# Reading a minibinder interface with a DsrE/DsrF-like protein

The target was a DsrE/DsrF-like family protein from Pseudomonadota: MKKALATLALATLSTVALADKQAVTVILSAESGMTQGMALVLANQMQEQGGQVDILLCDKAGDLALKGAGGTPLKPKDVTPAQLLDAAMKKGATASVCAIYLPNTGHKPDMLKDGIAPAKPDAMGRALMEPNRKVVAF

The starting design was a 70-residue minibinder: DNDVFDDREFRRFARLFHENFQRFQRREAAGEFGDDDDDIDEIIRELFRYFYRMMQREARRRGLDFLFSN

Structure prediction before any mutation:
């Protein structure tokens, strides 16, 4: 009888407050390996700092979404933009290609890295209109 | 002059890098980077420091040092 109060208090400890992550969309379309590298280093940092980074790859930067993609090795450690993209995704960032990428480059869907698919234009438009989403483009 | 970015693009990168680097420095001072981090994570932090210093140097060349103050 005297232990009933302690049992009830323990059942309420599972409600840890869940803070919303800062949503950030990174639109990357630049061909320059330097620009791609700088943008993806930022994406990695924002993800590490508690953001939810969603990366949209367009135009020449869409090539980073392909299996076997590398890009220009970047000083000082010869890391490639593709490796930076993979590292961001490993930390929980998402990546997609612009809907027009595959039809306009002739690449097939099975050439895309696992976990990367074409963005749906309606869903992308709704996401970019969210009041608390930060959007940066490169 | 063969600049990597025009002034508008450079200012945008500079503001983003400076803001994120200030937070990065606070995390580093607080000891938030563990010994068990992946090698790639350490490389990315080194690359972030490298790009930040490169941008500070470029800002001095452009007369834009104020972007990295405070």
């Amino acid at each position: 009888m005297k232990k009933a109060l302690a049992t009830l208090a323990l059942a309420t400890l599972s409600t840890v407050a869940l803070a919303d992550k800062q949503a950030v969309t990174v639109i990357l379309s630049a061909e320059s390996g330097m620009t791609q590298g700088m943008a993806l280093v930022l994406a990695n940092q924002m993800q590490e700092q508690g953001g939810q980074v969603d990366i949209l790859l367009c135009d020449k930067a869409g090539d980073l979404a392909l299996k076997g993609a590398g890009g220009t090795p970047l000083k000082p450690k010869d890391v490639t933009p593709a490796q930076l993209l993979d590292a961001a995704m490993k930390k929980g960032a998402t990546a997609s290609v612009c809907a027009i990428y595959l039809p306009n480059t002739g690449h097939k869907p099975d050439m895309l890295k696992d976990g990367i698919a074409p963005a749906k234009p309606d869903a992308m438009g709704r996401a970019l209109m969210e009041p608390n989403r930060k959007v940066v483009a490169f | 002059d063969n600049d990597v970015f025009d002034d508008r693009e450079f200012r945008r990168f500079a503001r983003l890098f400076h803001e994120n680097f200030q937070r990065f420095q606070r995390r580093e001072a607080a000891g938030e980077f563990g010994d068990d981090d992946d090698d790639i994570d350490e490389i990315i932090r080194e690359l972030f420091r490298y790009f930040y210093r490169m941008m500070q140097r470029e800002a001095r060349r452009r007369g834009l040092d104020f972007l990295f103050s405070n």

The site centred on a helical stretch of the target carrying hydrophobic Met38, Val41 and Leu42, followed by polar Gln45, Glu48 and Gln49. The binder's first helix lay between this stretch and a target strand bearing Val136 and Phe138, while its second helix reached toward target Lys77, Val79 and Leu84.

All structures and binding effects here came from computation, with no experimental measurement. Each design was made by mutating the incumbent, the best binder so far.

## The two helices over the central site

The first design combined Phe17Lys, Asn20Phe and Arg27Asn in the first helix, and the modelled interaction became much weaker. Binder Phe17 had rested against target Met38 and Leu42, while the other two residues had made polar contacts with target Gln49 and Glu48. The mutant could not be placed reliably. Burying a charged lysine was a plausible cost, but the mutations could not be separated.

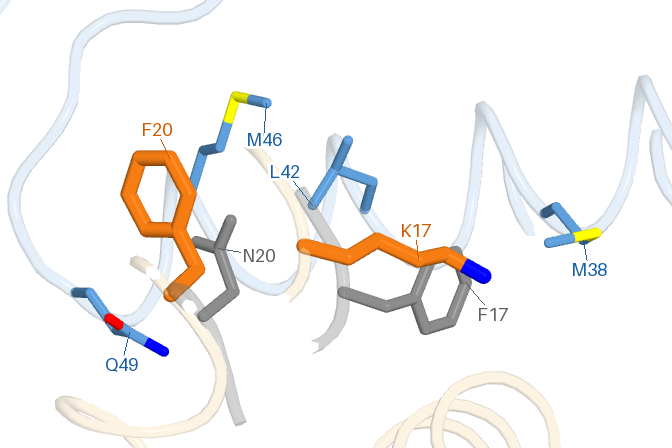
Asn20Phe and Phe17Lys near target Met38, Leu42 and Gln49, with old side chains gray, new ones orange and target residues blue. In every panel, a dashed line is a polar contact in that particular model; some don't hold up in repeat predictions, and the text doesn't count them.

Phe51Ala, in the second helix, greatly weakened the modelled interaction. The ring had covered target Met34, Met38 and Val41, whereas alanine reached only Met38, and binder Met54 lost its contact too. A methyl group was probably too small to fill this hydrophobic patch.

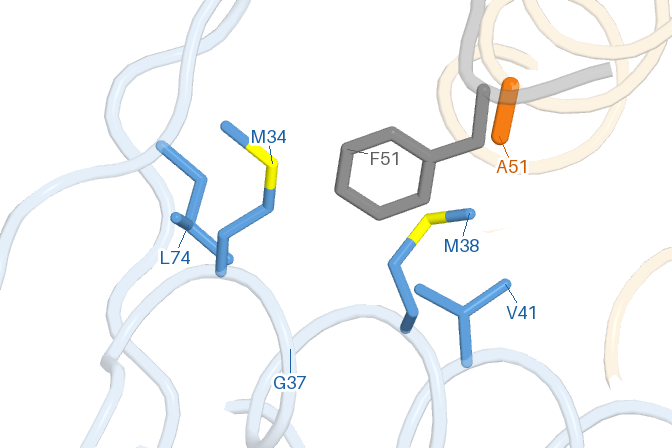
Phe51Ala beside target Met34, Met38 and Val41.

With Phe17His alone, the predicted interaction was much weaker. Histidine made no lasting contact where phenylalanine had met target Met38 and Leu42, and binder Phe5, Arg12 and Phe13 each lost a contact. A smaller, more polar ring apparently suited this nonpolar surface poorly.

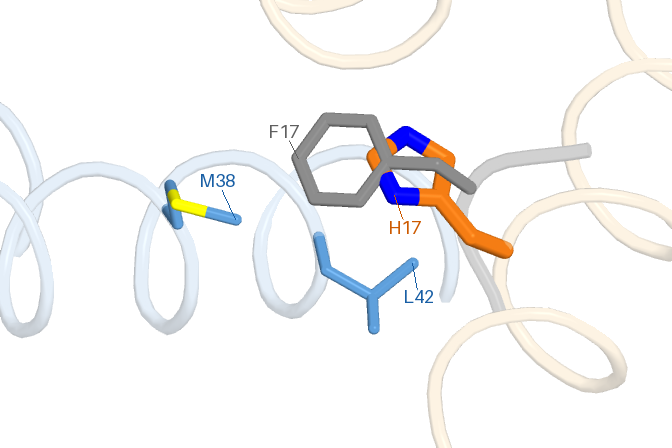
Phe17His beside target Met38 and Leu42.

Arg45Ser, in the second helix, left the modelled interaction far weaker. Arginine had formed a salt bridge with target Glu48, but serine only grazed target Gln45. Losing charge and reach may have mattered, although contacts also shifted around binder Phe5, Arg12 and Phe13.

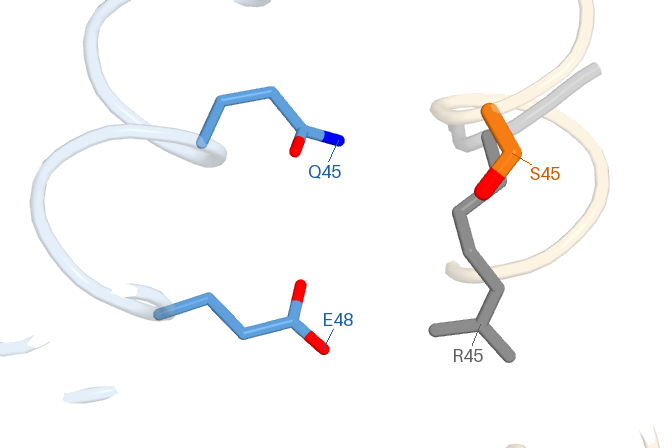
Arg45Ser near target Gln45 and Glu48.

Arg12Asp, Leu16Phe and Phe48Val together made the computed interaction much weaker. Aspartate lost arginine's hydrogen bond to the backbone of target Ala137. The new phenylalanine met target Met46 and Lys134 in place of Leu42, Val136 and Phe138, while valine preserved the contacts with target Val41 and Gln45. No single mutation could take the blame.

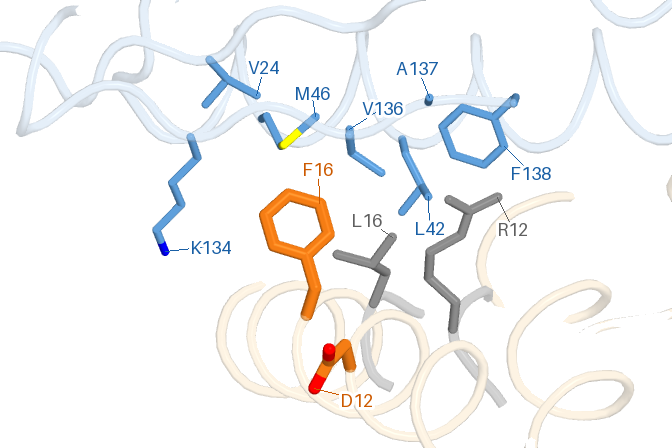
Leu16Phe and Arg12Asp near target Leu42, Met46, Lys134 and Ala137.

The modelled interaction weakened with Phe17Met. Methionine kept the contact with target Leu42 but lost Met38, and binder Leu16 shifted from target Phe138 to Met46. The penalty was smaller than with histidine, suggesting that a flexible hydrophobic chain partly replaced the ring in this background.

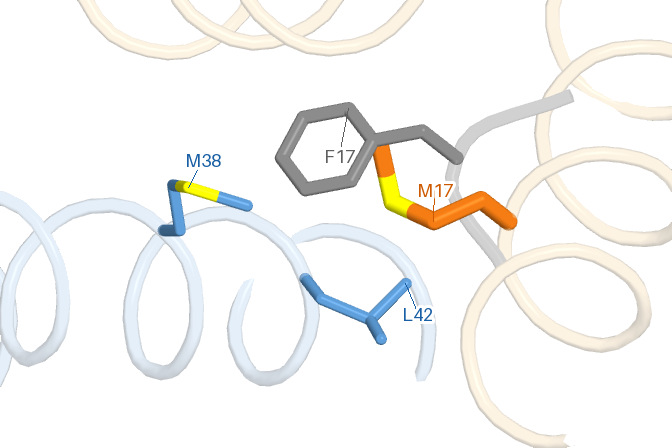
Phe17Met beside target Met38 and Leu42.

Arg12Asn, in the first helix, strengthened the modelled interaction. Arginine's hydrogen bond to the backbone of target Ala137 disappeared, and asparagine only brushed target Ala137 and Phe138. These contacts did not explain the gain, though they showed that the bond was dispensable in the model. This design became the incumbent, carrying Asn12 forward.

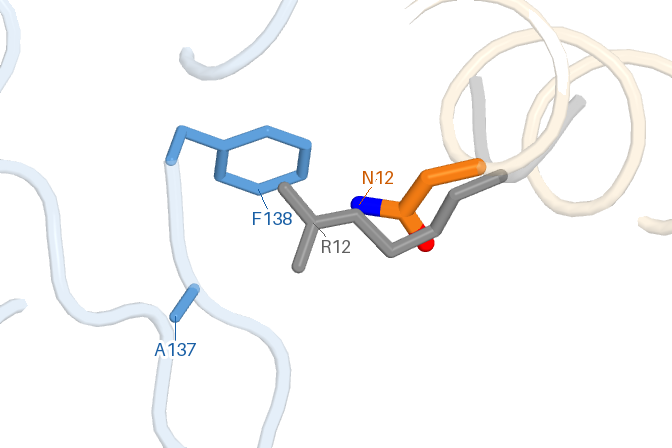
Arg12Asn beside target Ala137 and Phe138.

## The aromatic core and its polar rim

Leu16Ile, Phe33Asp and Phe51Leu produced a much weaker predicted interaction. Isoleucine retained target Leu42 and Val136 but missed Phe138, while leucine at binder position 51 retained target Met38 and Val41 but missed Met34. The loop mutation removed a glancing contact with target Glu48, which also lost its salt bridge to binder Arg27. Shape may have mattered even where hydrophobic character was preserved.

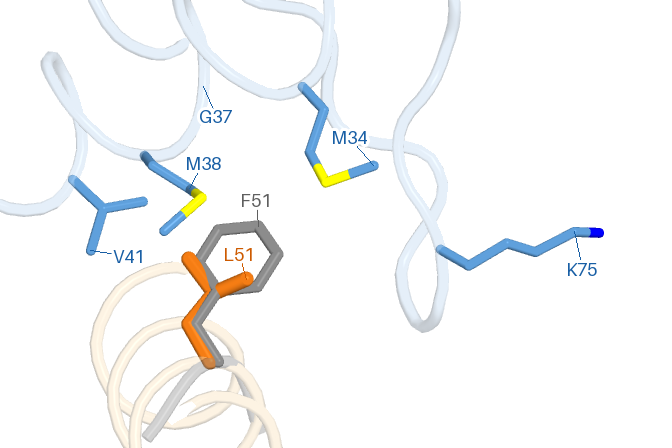
Phe51Leu beside target Met34, Met38 and Val41.

A design with Glu9Asn, Arg27Gln and Phe48Asn had a weaker modelled interaction. Binder position 9 touched the target only lightly before and after. Neutral glutamine could not keep the salt bridge to target Glu48, and binder Asn48 stayed against target Gln45 but lost Val41. Both charge pairing and hydrophobic coverage were therefore possible costs.

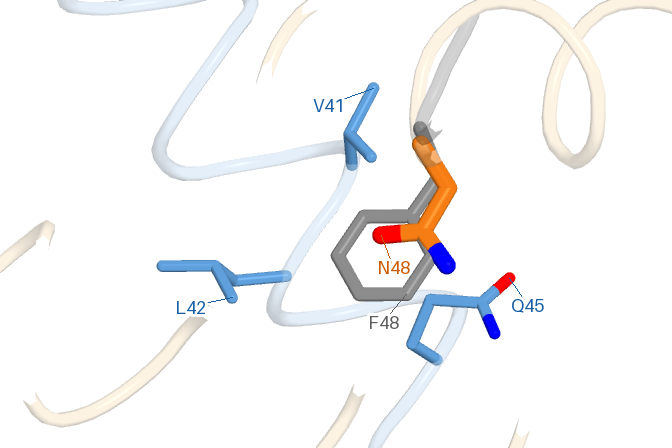
Phe48Asn near target Val41, Leu42 and Gln45.

When Phe13Leu, Arg45Leu and Phe51Tyr were combined, the computed interaction weakened. Binder Phe13 had spanned target Thr35, Met38, Leu42 and Phe138, of which leucine kept only Phe138. Binder Leu45 could not form the salt bridge to target Glu48. Tyrosine added hydrogen bonds to the backbone of target Met34 and Met38, a reminder that new bonds need not improve a design overall.

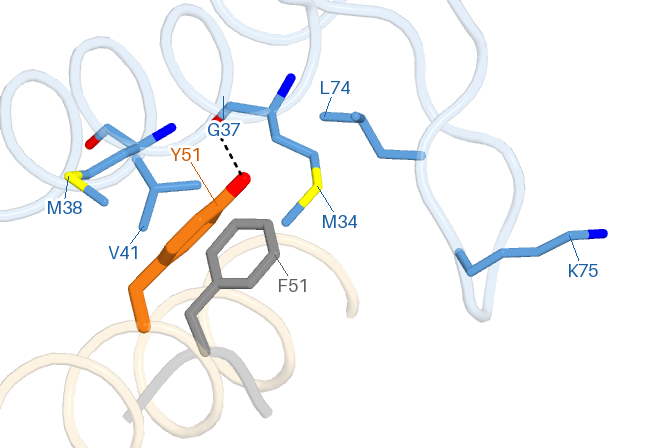
Phe51Tyr beside target Met34, Gly37, Met38 and Val41.

Asn20Leu, Glu46Asp and Arg57Gln weakened the modelled interaction. Leucine kept the backbone hydrogen bond to target Gln49 and lay against target Met46 and Gln49 instead of Leu42. Aspartate, with the same charge as glutamate but less reach, lost the salt bridge to target Lys77. Binder position 57 had no stable contact in either form, while binder Phe5 and Phe13 both lost packing.

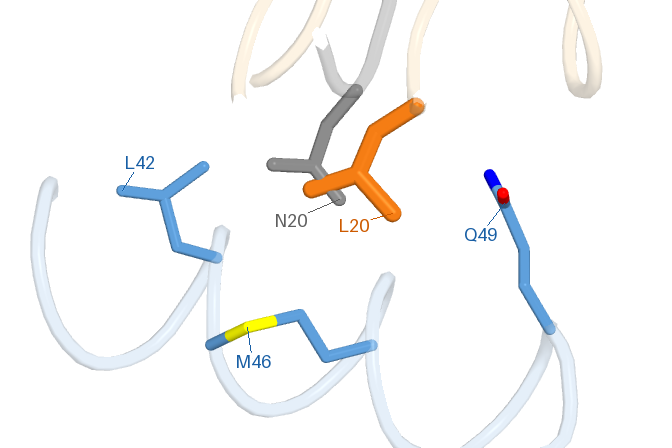
Asn20Leu near target Leu42, Met46 and Gln49.

## The surface between target helix and strand

The predicted interaction became far weaker with Phe5Tyr, Leu16Tyr and Arg45Gln. In the binder's opening loop, Tyr5 kept target Thr35 but gave up Met34 and Met38. Binder Tyr16 lost target Phe138, and glutamine lost the salt bridge to target Glu48. The added hydroxyl groups may have been awkward on nonpolar surfaces, but their effect was not isolated.

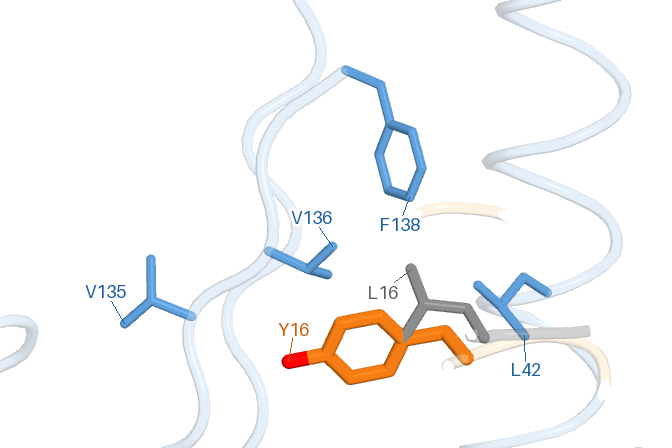
Leu16Tyr near target Leu42, Val136 and Phe138.

Leu16Arg, Phe24Ile and Glu46Ala gave a weaker modelled interaction. Arginine still lay against target Leu42 and Val136, presumably through its hydrocarbon stem, but missed Phe138. Binder position 24 remained a marginal contact, and alanine removed the salt bridge to target Lys77. Binder Asn20 and Arg27 also lost polar bonds, so the changes extended beyond the mutated positions.

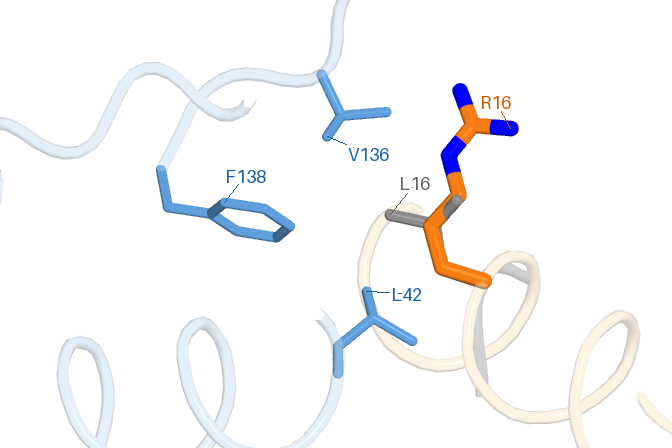
Leu16Arg near target Leu42, Val136 and Phe138.

Phe17Met, now made in the Asn12 incumbent, left the computed interaction much weaker. Again methionine held target Leu42 without Met38, and binder Phe5 also lost its contact with target Met38. Seeing a penalty in both backgrounds supported the inference that phenylalanine's broad ring bridged these two target residues better.

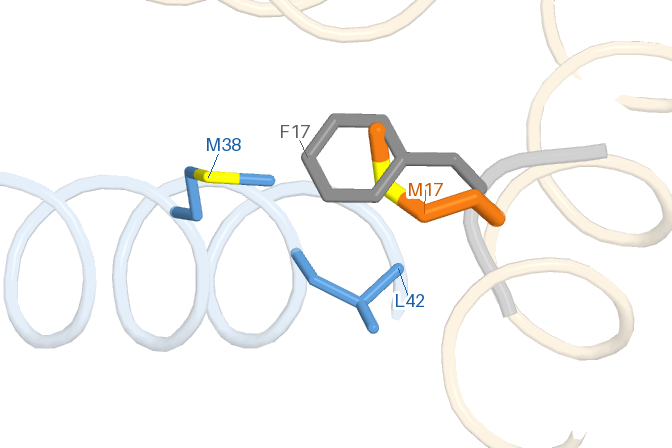
Phe17Met with target Met38 and Leu42.

On its own, Leu16Met weakened the modelled interaction. Methionine retained target Leu42 and Val136 and exchanged Phe138 for Met46, with no contact changes elsewhere. Because both side chains are hydrophobic, this comparison suggested a preference for leucine's compact, branched shape.

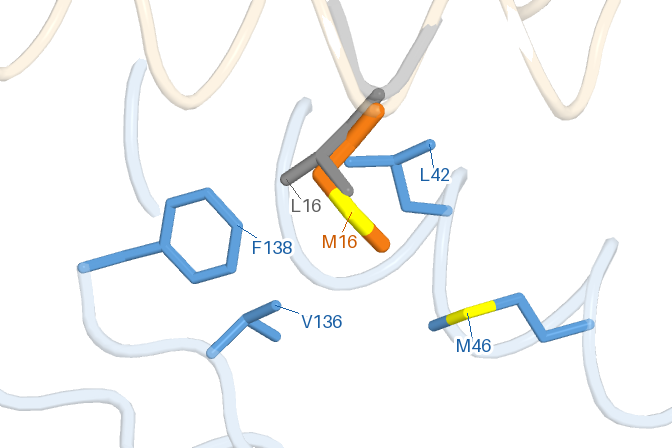
Leu16Met among target Leu42, Met46, Val136 and Phe138.

## The flanks of the site

Leu16Phe, Phe33Leu and Ile44Arg made the predicted interaction weaker. Phenylalanine missed target Phe138, and the loop leucine made no persistent contact. Binder Ile44 had rested on target Asn44 and Leu84; arginine gave up Leu84, hydrogen-bonded to target Asn44 and Gln47, and lay against target Lys91. Those gains apparently did not offset the losses, which included binder Arg27's salt bridge.

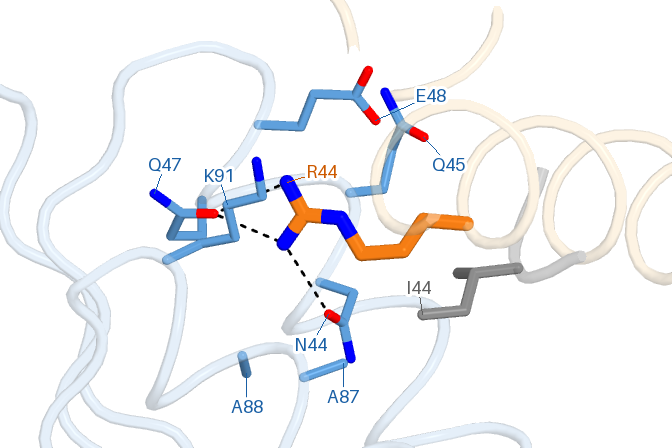
Ile44Arg near target Asn44, Gln47 and Lys91.

With Glu9Gln, Phe24Ser and Asp38Phe, the modelled interaction weakened. Glutamine only skimmed target Thr35, Ala137 and Phe138, and serine retained just a light touch on target Gln49. The loop phenylalanine lost aspartate's salt bridge to target Lys90, while binder Arg27 parted from target Glu48. The lost charge pairs offered one possible explanation.

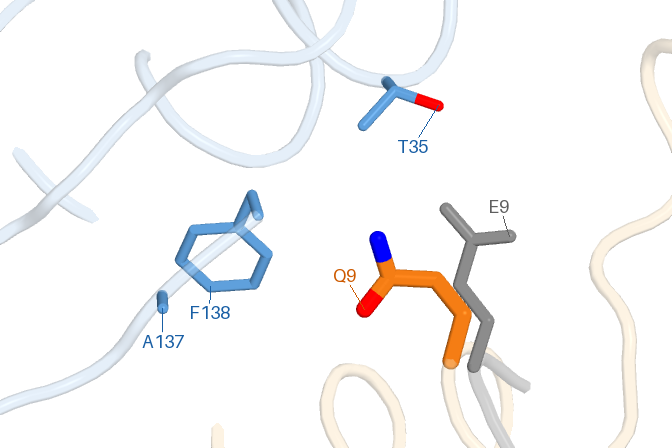
Glu9Gln near target Thr35, Ala137 and Phe138.

Leu16Asp, Ile44Tyr and Met55Val sharply weakened the computed interaction. The original side chains had all made hydrophobic contacts, including target Leu42, Leu84 and Met38, respectively. No dependable arrangement of the new complex emerged. A carboxylate at binder position 16 would probably be costly to bury, but the other mutations could also have contributed.

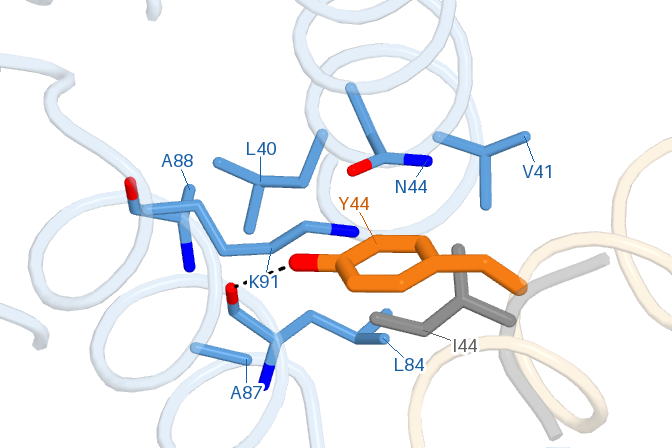
Ile44Tyr near target Val41, Asn44 and Leu84.

Asp1Ser, Phe13Ile and Arg23Asn made the modelled interaction stronger, and this design became the incumbent. Binder position 1 still had no stable contact, and asparagine preserved arginine's hydrogen bond to target Gln49. Isoleucine left target Thr35, Met38 and Leu42 to sit against Val136 and Phe138. Binder Phe5 also reached target Phe138, and binder Asn12 gained a hydrogen bond to the backbone of target Val135. This new fit along the strand may have outweighed binder Leu16 losing target Phe138 and binder Arg45 losing its salt bridge, but no mutation could be credited alone.

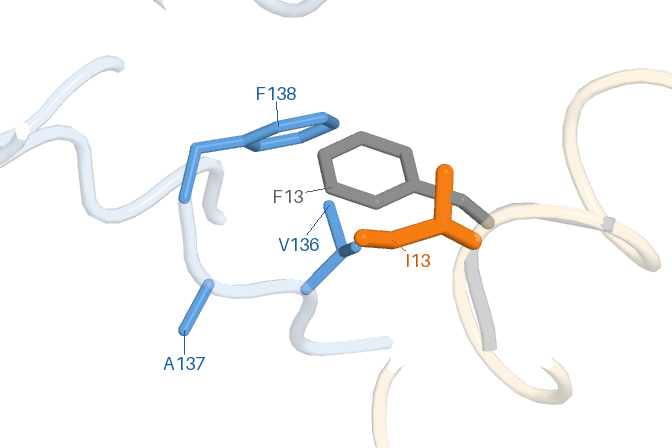
Phe13Ile near target Val136, Ala137 and Phe138, with the old binder superimposed on the new pose.

## The interface as a whole

The best design carried Asp1Ser, Arg12Asn, Phe13Ile and Arg23Asn. Its interface was predicted with confidence, and its modelled interaction was much stronger than that of the starting design.

Its sequence was: SNDVFDDREFRNIARLFHENFQNFQRREAAGEFGDDDDDIDEIIRELFRYFYRMMQREARRRGLDFLFSN

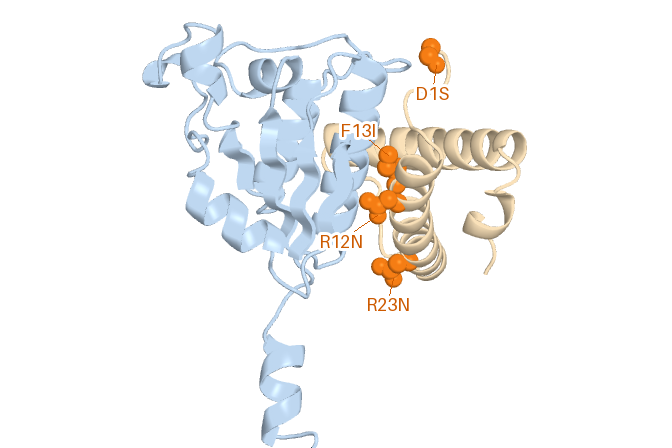
The whole final complex, with the target pale blue, the binder pale orange and side chains that differ from the start as orange spheres.

The predictions favored a closely fitted hydrophobic core. The clearest evidence supported binder Phe17 across target Met38 and Leu42, binder Phe51 over target Met38 and Val41, and binder Leu16 between target Leu42 and Val136. Binder Ile44, Phe48 and Met55 extended this surface, although they were changed only in combinations. Along the target strand, the predictions favored a small neutral amide at binder position 12 and accommodated isoleucine at position 13.

At the rim, the favored design paired binder Glu19, Arg27 and Asp41 with target Lys134, Glu48 and Lys91, respectively, and placed binder Asn20 and Asn23 against target Gln49. Arginine also remained preferred at binder position 45, though its salt bridge was absent from the best model and so could not be the whole explanation.

The predictions argued against shrinking the core rings, putting polar or charged groups on the central hydrophobic surface, and assuming that one hydrophobic side chain could stand in for another. They favored keeping phenylalanine at binder positions 17 and 51 and leucine at 16, with complementary polar groups around the edge.